# Fitting a nanobody to ribosomal protein bL21m

The surface this nanobody covers on bL21m, a protein of the mitochondrial large ribosomal subunit, consists mostly of β-strands, with loops at its edges. It mixes hydrophobic and charged side chains.

Target sequence: MGQYGRLFAVVHFASRQWKVTSEDLILIGNELDLACGERIRLEKVLLVGADNFTLLGKPLLRKDLVRVEATVIEKTESWPRIIMRFRKRRNFKKKRIVTTPQTVLRINSIEIAPCLL

Starting nanobody: DVQLVESGGGLVQPGGSLRLSCAASGRTLSDYIDGWFRQAPGKEREFVVAILDPDRAFDAVSLEGRFTISRDNAKNTVYLQINSLRPEDTAVYYCASLDLPDDYYLVSHSGMDYWGQGTLVTVSS

Modelled complex:
């Protein structure tokens, strides 16, 4: 509900930390072992907050206190990009055209247990 | 440097439509993720819609498809079409861009690299 306004959370996912709120998109430039359309819980939550409070983990919040849910909305490949490499021994640039697999997640919701509030 | 300037805001009646423009300057040939966010009085800035690639756009599900992003690369301009306007759509609307240097991107208030100054949309009778 909207008792506290819009909630945000900092989660640890895919070896990075993300400060997210509902409807944010996370685009990860690798293929995760997740199916498109799959709903997942981001379990490692470092903190959650709103306009007037922040709850900090020690270092993580307990799973029964906060739930961050996301959906894998797309799995695709990136636009082709040219990568320039400088090689010390030969002292010239190399061009390479690359694509990477991409996984896009949407943050569905951030919820806090009612008993804390 | 990249600069974004929004225009097209104003007073509109409920049920109306409005098209916002975001003129970009200082862009390179590299691709950007462009998006629109909004901030109602006393509220946090929230995601509205983003365009990730020429044919990949994602909108906030809560906005029921009433918001459409497009862009004109020849004019270096991003557009937001707002339909079926409601009083709760009253907000300052911001254009934002995200440079694509890495493999990890956050399309969010905290993740965008460049912001416009905003343009006010007021929906009232």
């Amino acid at each position: 509900m909207g008792q506290y306004g819009r909630l945000f959370a900092v989660v640890h996912f895919a070896s990075r930390q993300w400060k997210v709120t509902s409807e944010d998109l996370i685009l990860i430039g690798n293929e995760l072992d997740l199916a498109c359309g799959e709903r997942i819980r981001l379990e490692k939550v470092l903190l959650v907050g709103a306009d007037n409070f922040t709850l900090l983990g020690k270092p993580l919040l307990r799973k029964d206190l906060v739930r961050v849910e996301a959906t894998v909305i797309e799995k695709t490949e990136s636009w082709p990009r040219i990568i320039m490499r400088f090689r010390k021994r030969r002292n010239f640039k190399k061009k390479r055209i690359v694509t990477t697999p991409q996984t896009v997640l949407r943050i569905n919701s951030i919820e806090i247990a009612p008993c804390l509030l | 440097d990249v600069q974004l300037v929004e225009s097209g805001g104003g007073l509109v009646q409920p049920g109306g439509s409005l098209r916002l423009s975001c003129a970009a300057s200082g862009r390179t040939l590299s691709d950007y993720i462009d998006g629109w966010f909004r901030q109602a009085p006393g509220k946090e800035r929230e995601f509205v819609v983003a365009i990730l690639d020429p044919d990949r756009a994602f909108d906030a599900v809560s906005l029921e498809g009433r918001f459409t992003i497009s862009r004109d690369n020849a004019k270096n301009t991003v557009y937001l079409q707002i339909n079926s306007l409601r009083p709760e759509d009253t907000a300052v609307y911001y254009c934002a861009s995200l440079d694509l240097p890495d493999d990890y991107y956050l399309v969010s208030h905290s993740g965008m690299d460049y912001w416009g100054q905003g343009t006010l949309v007021t929906v009232s009778s």

Numbering runs sequentially along each chain, not by an antibody scheme. All structures and outcomes here are model predictions, untested by experiment.

The binder's CDR3 loop pairs backbone to backbone with target Leu25, Leu27 and Gly29. CDR2 reaches target Ile73, Glu74 and Trp79, while the framework meets Glu23 and Arg6. Each step makes substitutions in the parent, the best design so far, and is compared with it.

## Step 1: P54I, Y105M and H109P

Problem: What follows from one substitution in CDR2 and two in CDR3?

Solution: The trio is computed to be favorable and becomes the parent. Ile54 gives up proline's contact with target Trp79. Met105 keeps tyrosine's backbone pairing and packing with target Leu27, and Pro109 grazes target Asp24, where histidine had no steady partner. Binder Arg56 loses its hydrogen bond to target Gln102. These contacts do not explain the gain, and no single substitution can be credited.

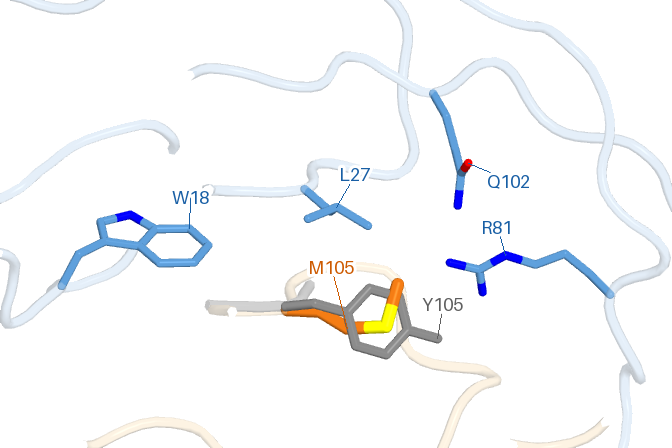
Y105M near target Leu27 and Trp18, with the old side chain gray, the new one orange and target residues blue. Only one of the repeated predictions is pictured each time, with dashes for its possible hydrogen bonds; the description keeps to bonds found in a majority of the models.

## Step 2: S108Y

Problem: How does an aromatic ring fare in place of this CDR3 serine?

Solution: It is computed to be strongly unfavorable. Ser108 rests against target Asp24, whereas the tyrosine variant has no reliable placement. The ring probably lacks room.

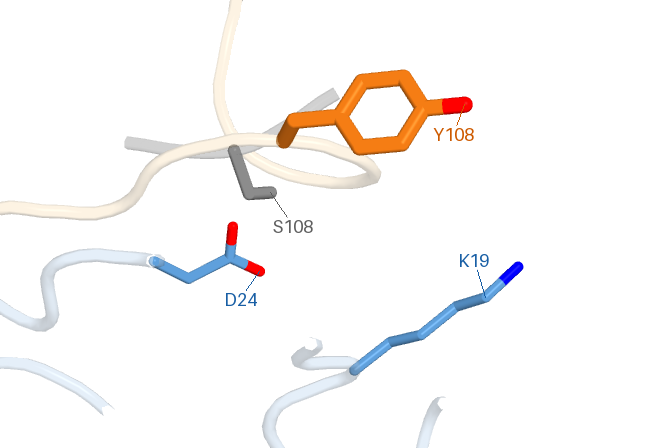
S108Y overlaid on the parent's pose, near target Lys19 and Asp24.

## Step 3: F58P

Problem: What does proline do at this CDR2 position?

Solution: F58P is computed to be highly unfavorable. Phe58 covers target Leu25, Ile73 and Glu74, and with proline the docking becomes uncertain. Proline likely cannot span that patch and may bend the loop.

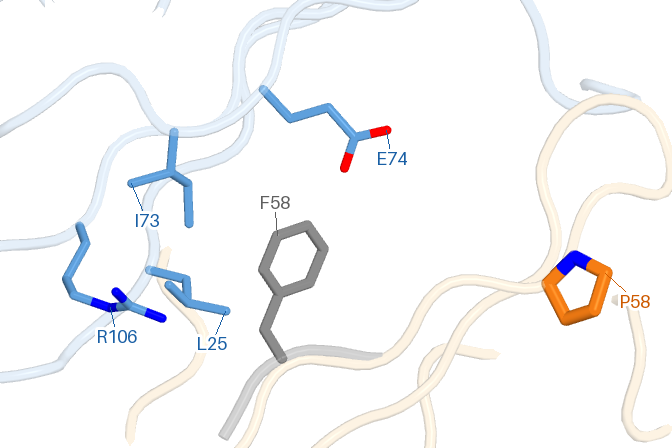
F58P overlaid on the parent's pose, near target Leu25, Ile73 and Glu74.

## Step 4: V107Y

Problem: What happens when CDR3's valine grows into tyrosine?

Solution: The result is computed to be very unfavorable. Val107 hydrogen-bonds through its backbone to target Leu25 and nestles against it. The variant has no dependable pose, perhaps because bulk disturbs the paired strands.

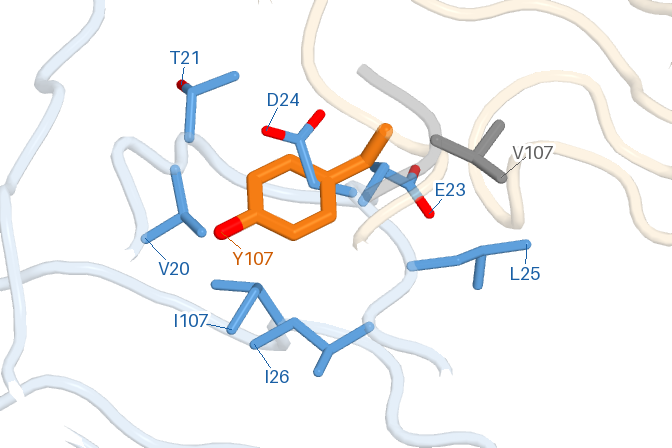
V107Y overlaid on the parent's pose, near target Asp24, Leu25 and Ile26.

## Step 5: D103H, Y104M and S108E

Problem: How do three CDR3 substitutions that relocate a negative charge perform?

Solution: Together they are computed to be strongly unfavorable. In the parent, Asp103 pairs with the backbone of target Gly29, and Tyr104 lies against target Arg16, Trp18 and Ile28 while hydrogen-bonding to Asn30. The variant cannot be placed reliably. Glu108 might repel target Asp24, but the causes are inseparable.

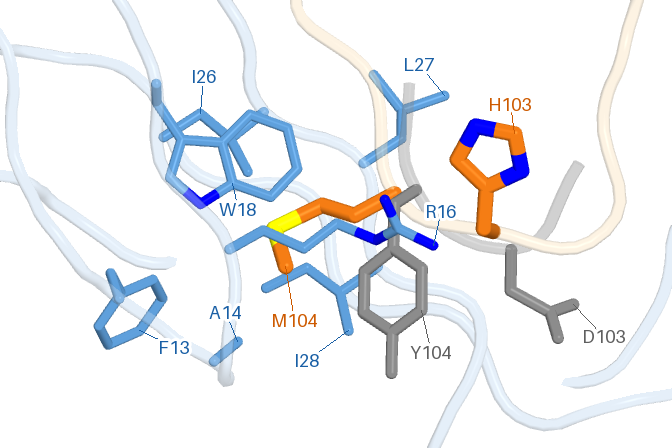
Y104M and D103H overlaid on the parent's pose, near target Arg16, Trp18 and Ile28.

## Step 6: F58I, D59L and Y104Q

Problem: What comes of replacing two rings and an aspartate across CDR2 and CDR3?

Solution: This set is computed to be very unfavorable, leaving no trustworthy pose. It removes the rings over target Ile73 and Trp18 and alters Asp59, whose backbone bonds to target Arg106. Any of the three could contribute.

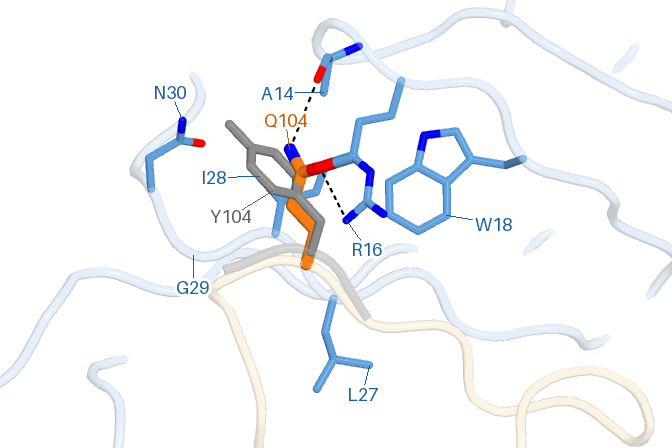
Y104Q near target Arg16, Trp18 and Asn30.

## Step 7: L106E

Problem: How does a charge fare in place of this CDR3 leucine?

Solution: Glutamate is computed to be highly unfavorable. Leu106 leans on target Trp18, and without it the docking is uncertain. Burying a carboxylate against that ring would probably cost it water without supplying a compensating partner.

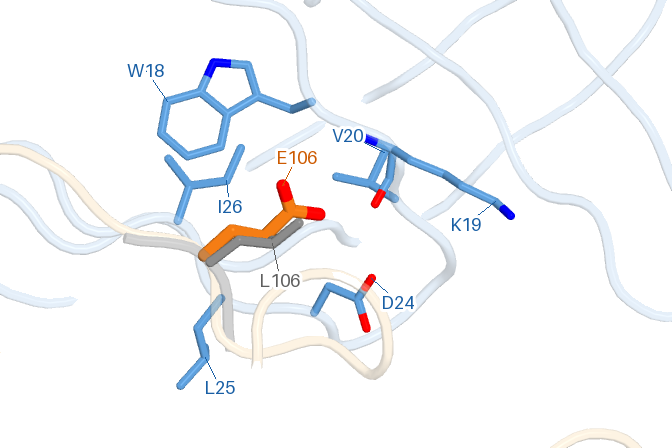
L106E overlaid on the parent's pose, near target Trp18, Val20 and Ile26.

## Step 8: D99N, L106Q and S108T

Problem: What do three neutral, polar replacements in CDR3 bring?

Solution: They are computed to be strongly unfavorable, with no clear binding mode. Asp99 has no steady target partner, but Leu106 touches target Trp18 and Ser108 touches Asp24. Polarity at 106 is a plausible culprit, though not isolated here.

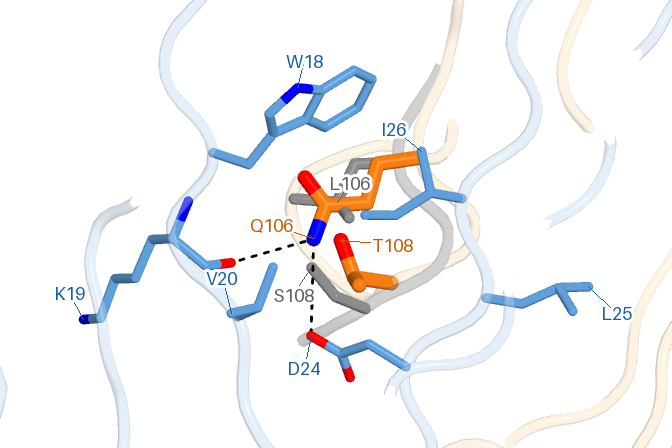
L106Q and S108T near target Trp18, Val20 and Asp24.

## Step 9: F58Y

Problem: What does adding a hydroxyl to the CDR2 ring do?

Solution: F58Y is computed to be favorable and joins the parent. The ring stays against target Ile73 and Glu74, loses contact with Leu25, and adds a hydrogen bond to Glu74. Binder Arg56 regains its bond to target Gln102, and binder Asp103 forms a salt bridge with target Arg81. Tyrosine seems to suit a patch that is part hydrophobic, part acidic.

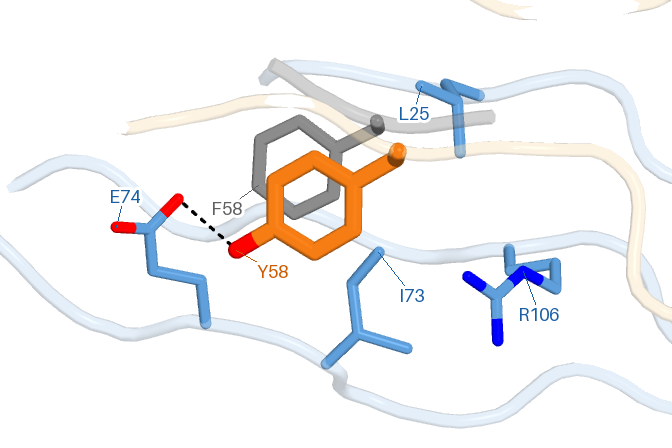
F58Y near target Leu25, Ile73 and Glu74.

## Step 10: Y104L

Problem: How does leucine compare with this CDR3 tyrosine?

Solution: Leucine is computed to be unfavorable. It keeps tyrosine's contacts with target Arg16, Trp18 and Ile28, adding Ala14 and a backbone hydrogen bond to Arg16. However, binder Asp103 loses its bridge to target Arg81. A flat ring may fit better and steady the loop.

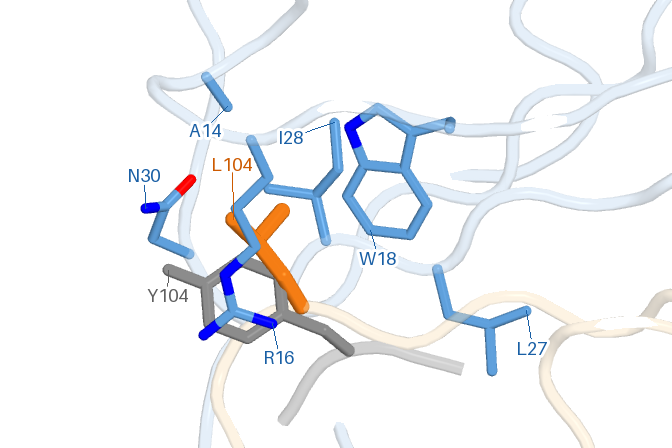
Y104L near target Ala14, Arg16, Trp18 and Ile28.

## Step 11: V107F

Problem: What about a ring without a hydroxyl at 107?

Solution: V107F is computed to be very unfavorable. Phenylalanine retains both of valine's interactions with target Leu25. Yet binder Asp103 loses target Arg81, and binder Ser110 loses its bond to the target Lys19 backbone, suggesting that bulk shifts the loop.

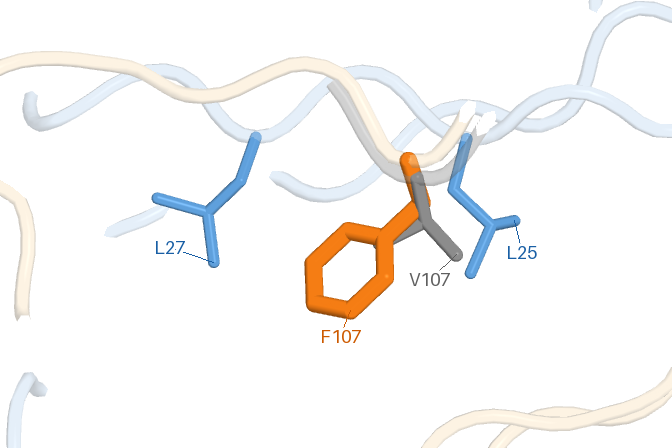
V107F near target Leu25 and Leu27.

## Step 12: V107P

Problem: How does proline, close to valine in size, fare here?

Solution: It too is computed to be strongly unfavorable, and no credible pose emerges. Proline lacks an amide hydrogen and restricts the backbone, which probably spoils the pairing with target Leu25.

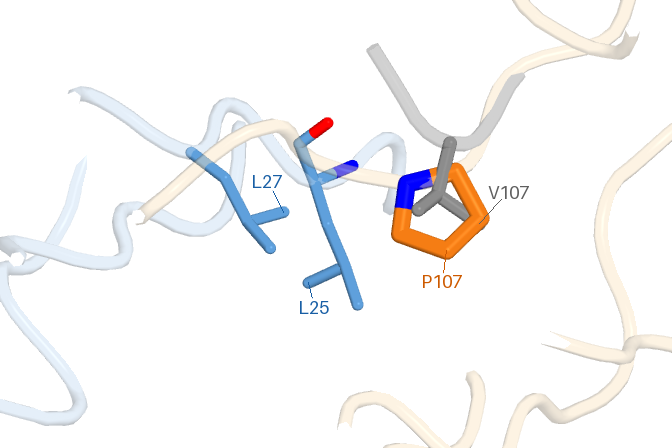
V107P overlaid on the parent's pose, near target Leu25 and Leu27.

## Step 13: R56N, M105Y and L106Y

Problem: What results from asparagine in CDR2 plus two tyrosines in CDR3?

Solution: The combination is computed to be highly unfavorable, with uncertain docking. Asparagine cannot reproduce Arg56's salt bridge to target Glu74. Met105 touches target Leu27 and Trp79, and Leu106 touches Trp18. Since the starting design accommodates Tyr105, suspicion falls more on the other two substitutions.

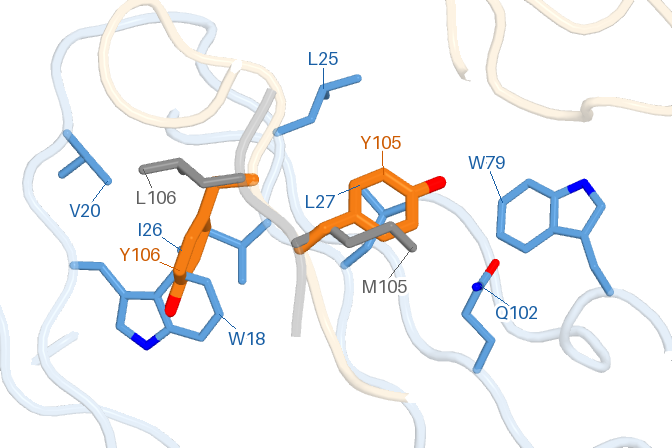
M105Y and L106Y overlaid on the parent's pose, near target Trp18, Leu27 and Trp79.

## Step 14: Y58D

Problem: What happens with a short, acidic side chain at 58?

Solution: Aspartate is computed to be very unfavorable, and the variant has no reliable placement. It likely forfeits tyrosine's cover of target Ile73 and brings a like charge toward Glu74, the former hydrogen-bond partner.

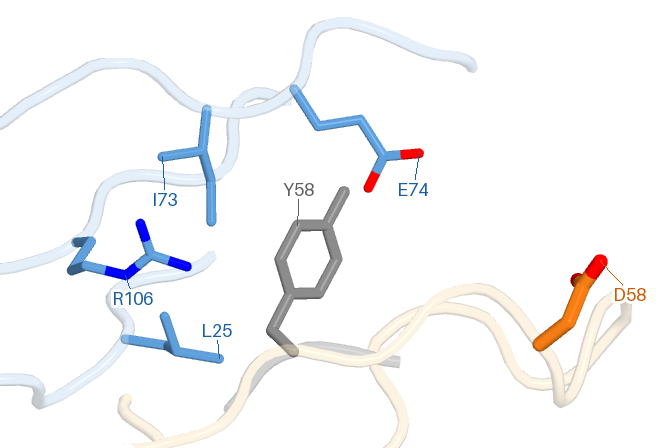
Y58D overlaid on the parent's pose, near target Ile73 and Glu74.

## Step 15: Y104S

Problem: How does a hydroxyl without the ring perform at 104?

Solution: Y104S is computed to be unfavorable. Serine still touches target Arg16, Trp18 and Ile28, and adds hydrogen bonds to Arg16 and the Gly29 backbone. Binder Pro101 gains a backbone bond to target Arg81, and binder Leu106 reaches target Ile26. As with leucine, though, Asp103's salt bridge disappears, and the new contacts apparently do not make up for the ring.

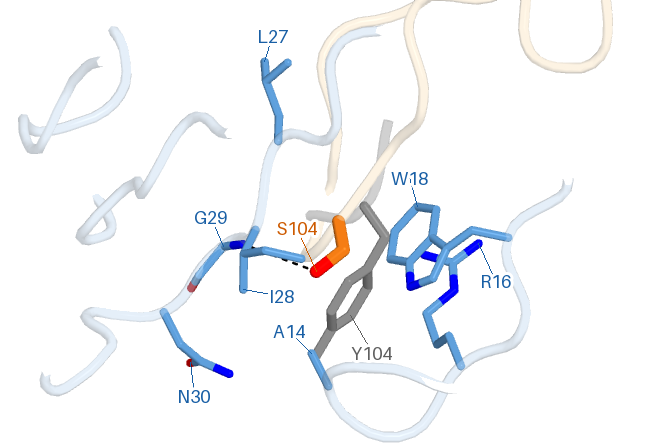
Y104S near target Arg16, Trp18, Ile28 and Gly29.

## Step 16: S108G

Problem: What does removing the side chain at 108 do?

Solution: Glycine is computed to be favorable and is kept. It only brushes target Asp24, where serine rested. Binder Pro109 now meets target Thr21, and binder Ser110 trades its hydrogen bond to target Lys19 for packing against it. Glycine's small size and flexibility may let the loop settle.

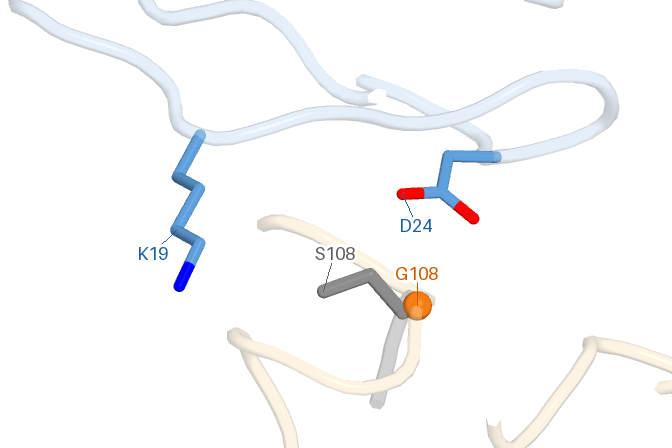
S108G near target Lys19 and Asp24.

## What this target wants

The best design carries P54I, F58Y, Y105M, S108G and H109P. It is computed to be far more favorable than the start, with a confidently predicted interface.

Final nanobody: DVQLVESGGGLVQPGGSLRLSCAASGRTLSDYIDGWFRQAPGKEREFVVAILDIDRAYDAVSLEGRFTISRDNAKNTVYLQINSLRPEDTAVYYCASLDLPDDYMLVGPSGMDYWGQGTLVTVSS

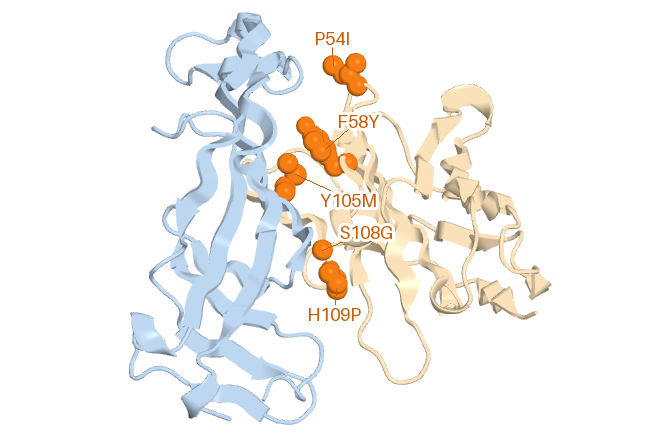
The final complex, target pale blue and binder pale orange, with side chains that differ from the start as orange spheres.

The predictions favor a CDR3 that pairs its backbone with target Leu25, Leu27 and Gly29 through binder positions 107, 105 and 103. They prefer compact valine at 107, hydrophobic leucine at 106 against target Trp18 and Val20, tyrosine at 104 across Arg16, Trp18 and Ile28, and glycine at 108. In CDR2, they favor Tyr58 over target Leu25, Ile73 and Glu74.

The modelled interface also retains salt bridges from binder Arg56, Asp103 and Glu46 to target Glu74, Arg81 and Arg6, respectively, and framework hydrogen bonds to target Glu23, though their contributions are not isolated.

The predictions argue against rings or proline at 107, bulk at 108, a negative charge at 106, and losing the aromatic ring at 58 or 104.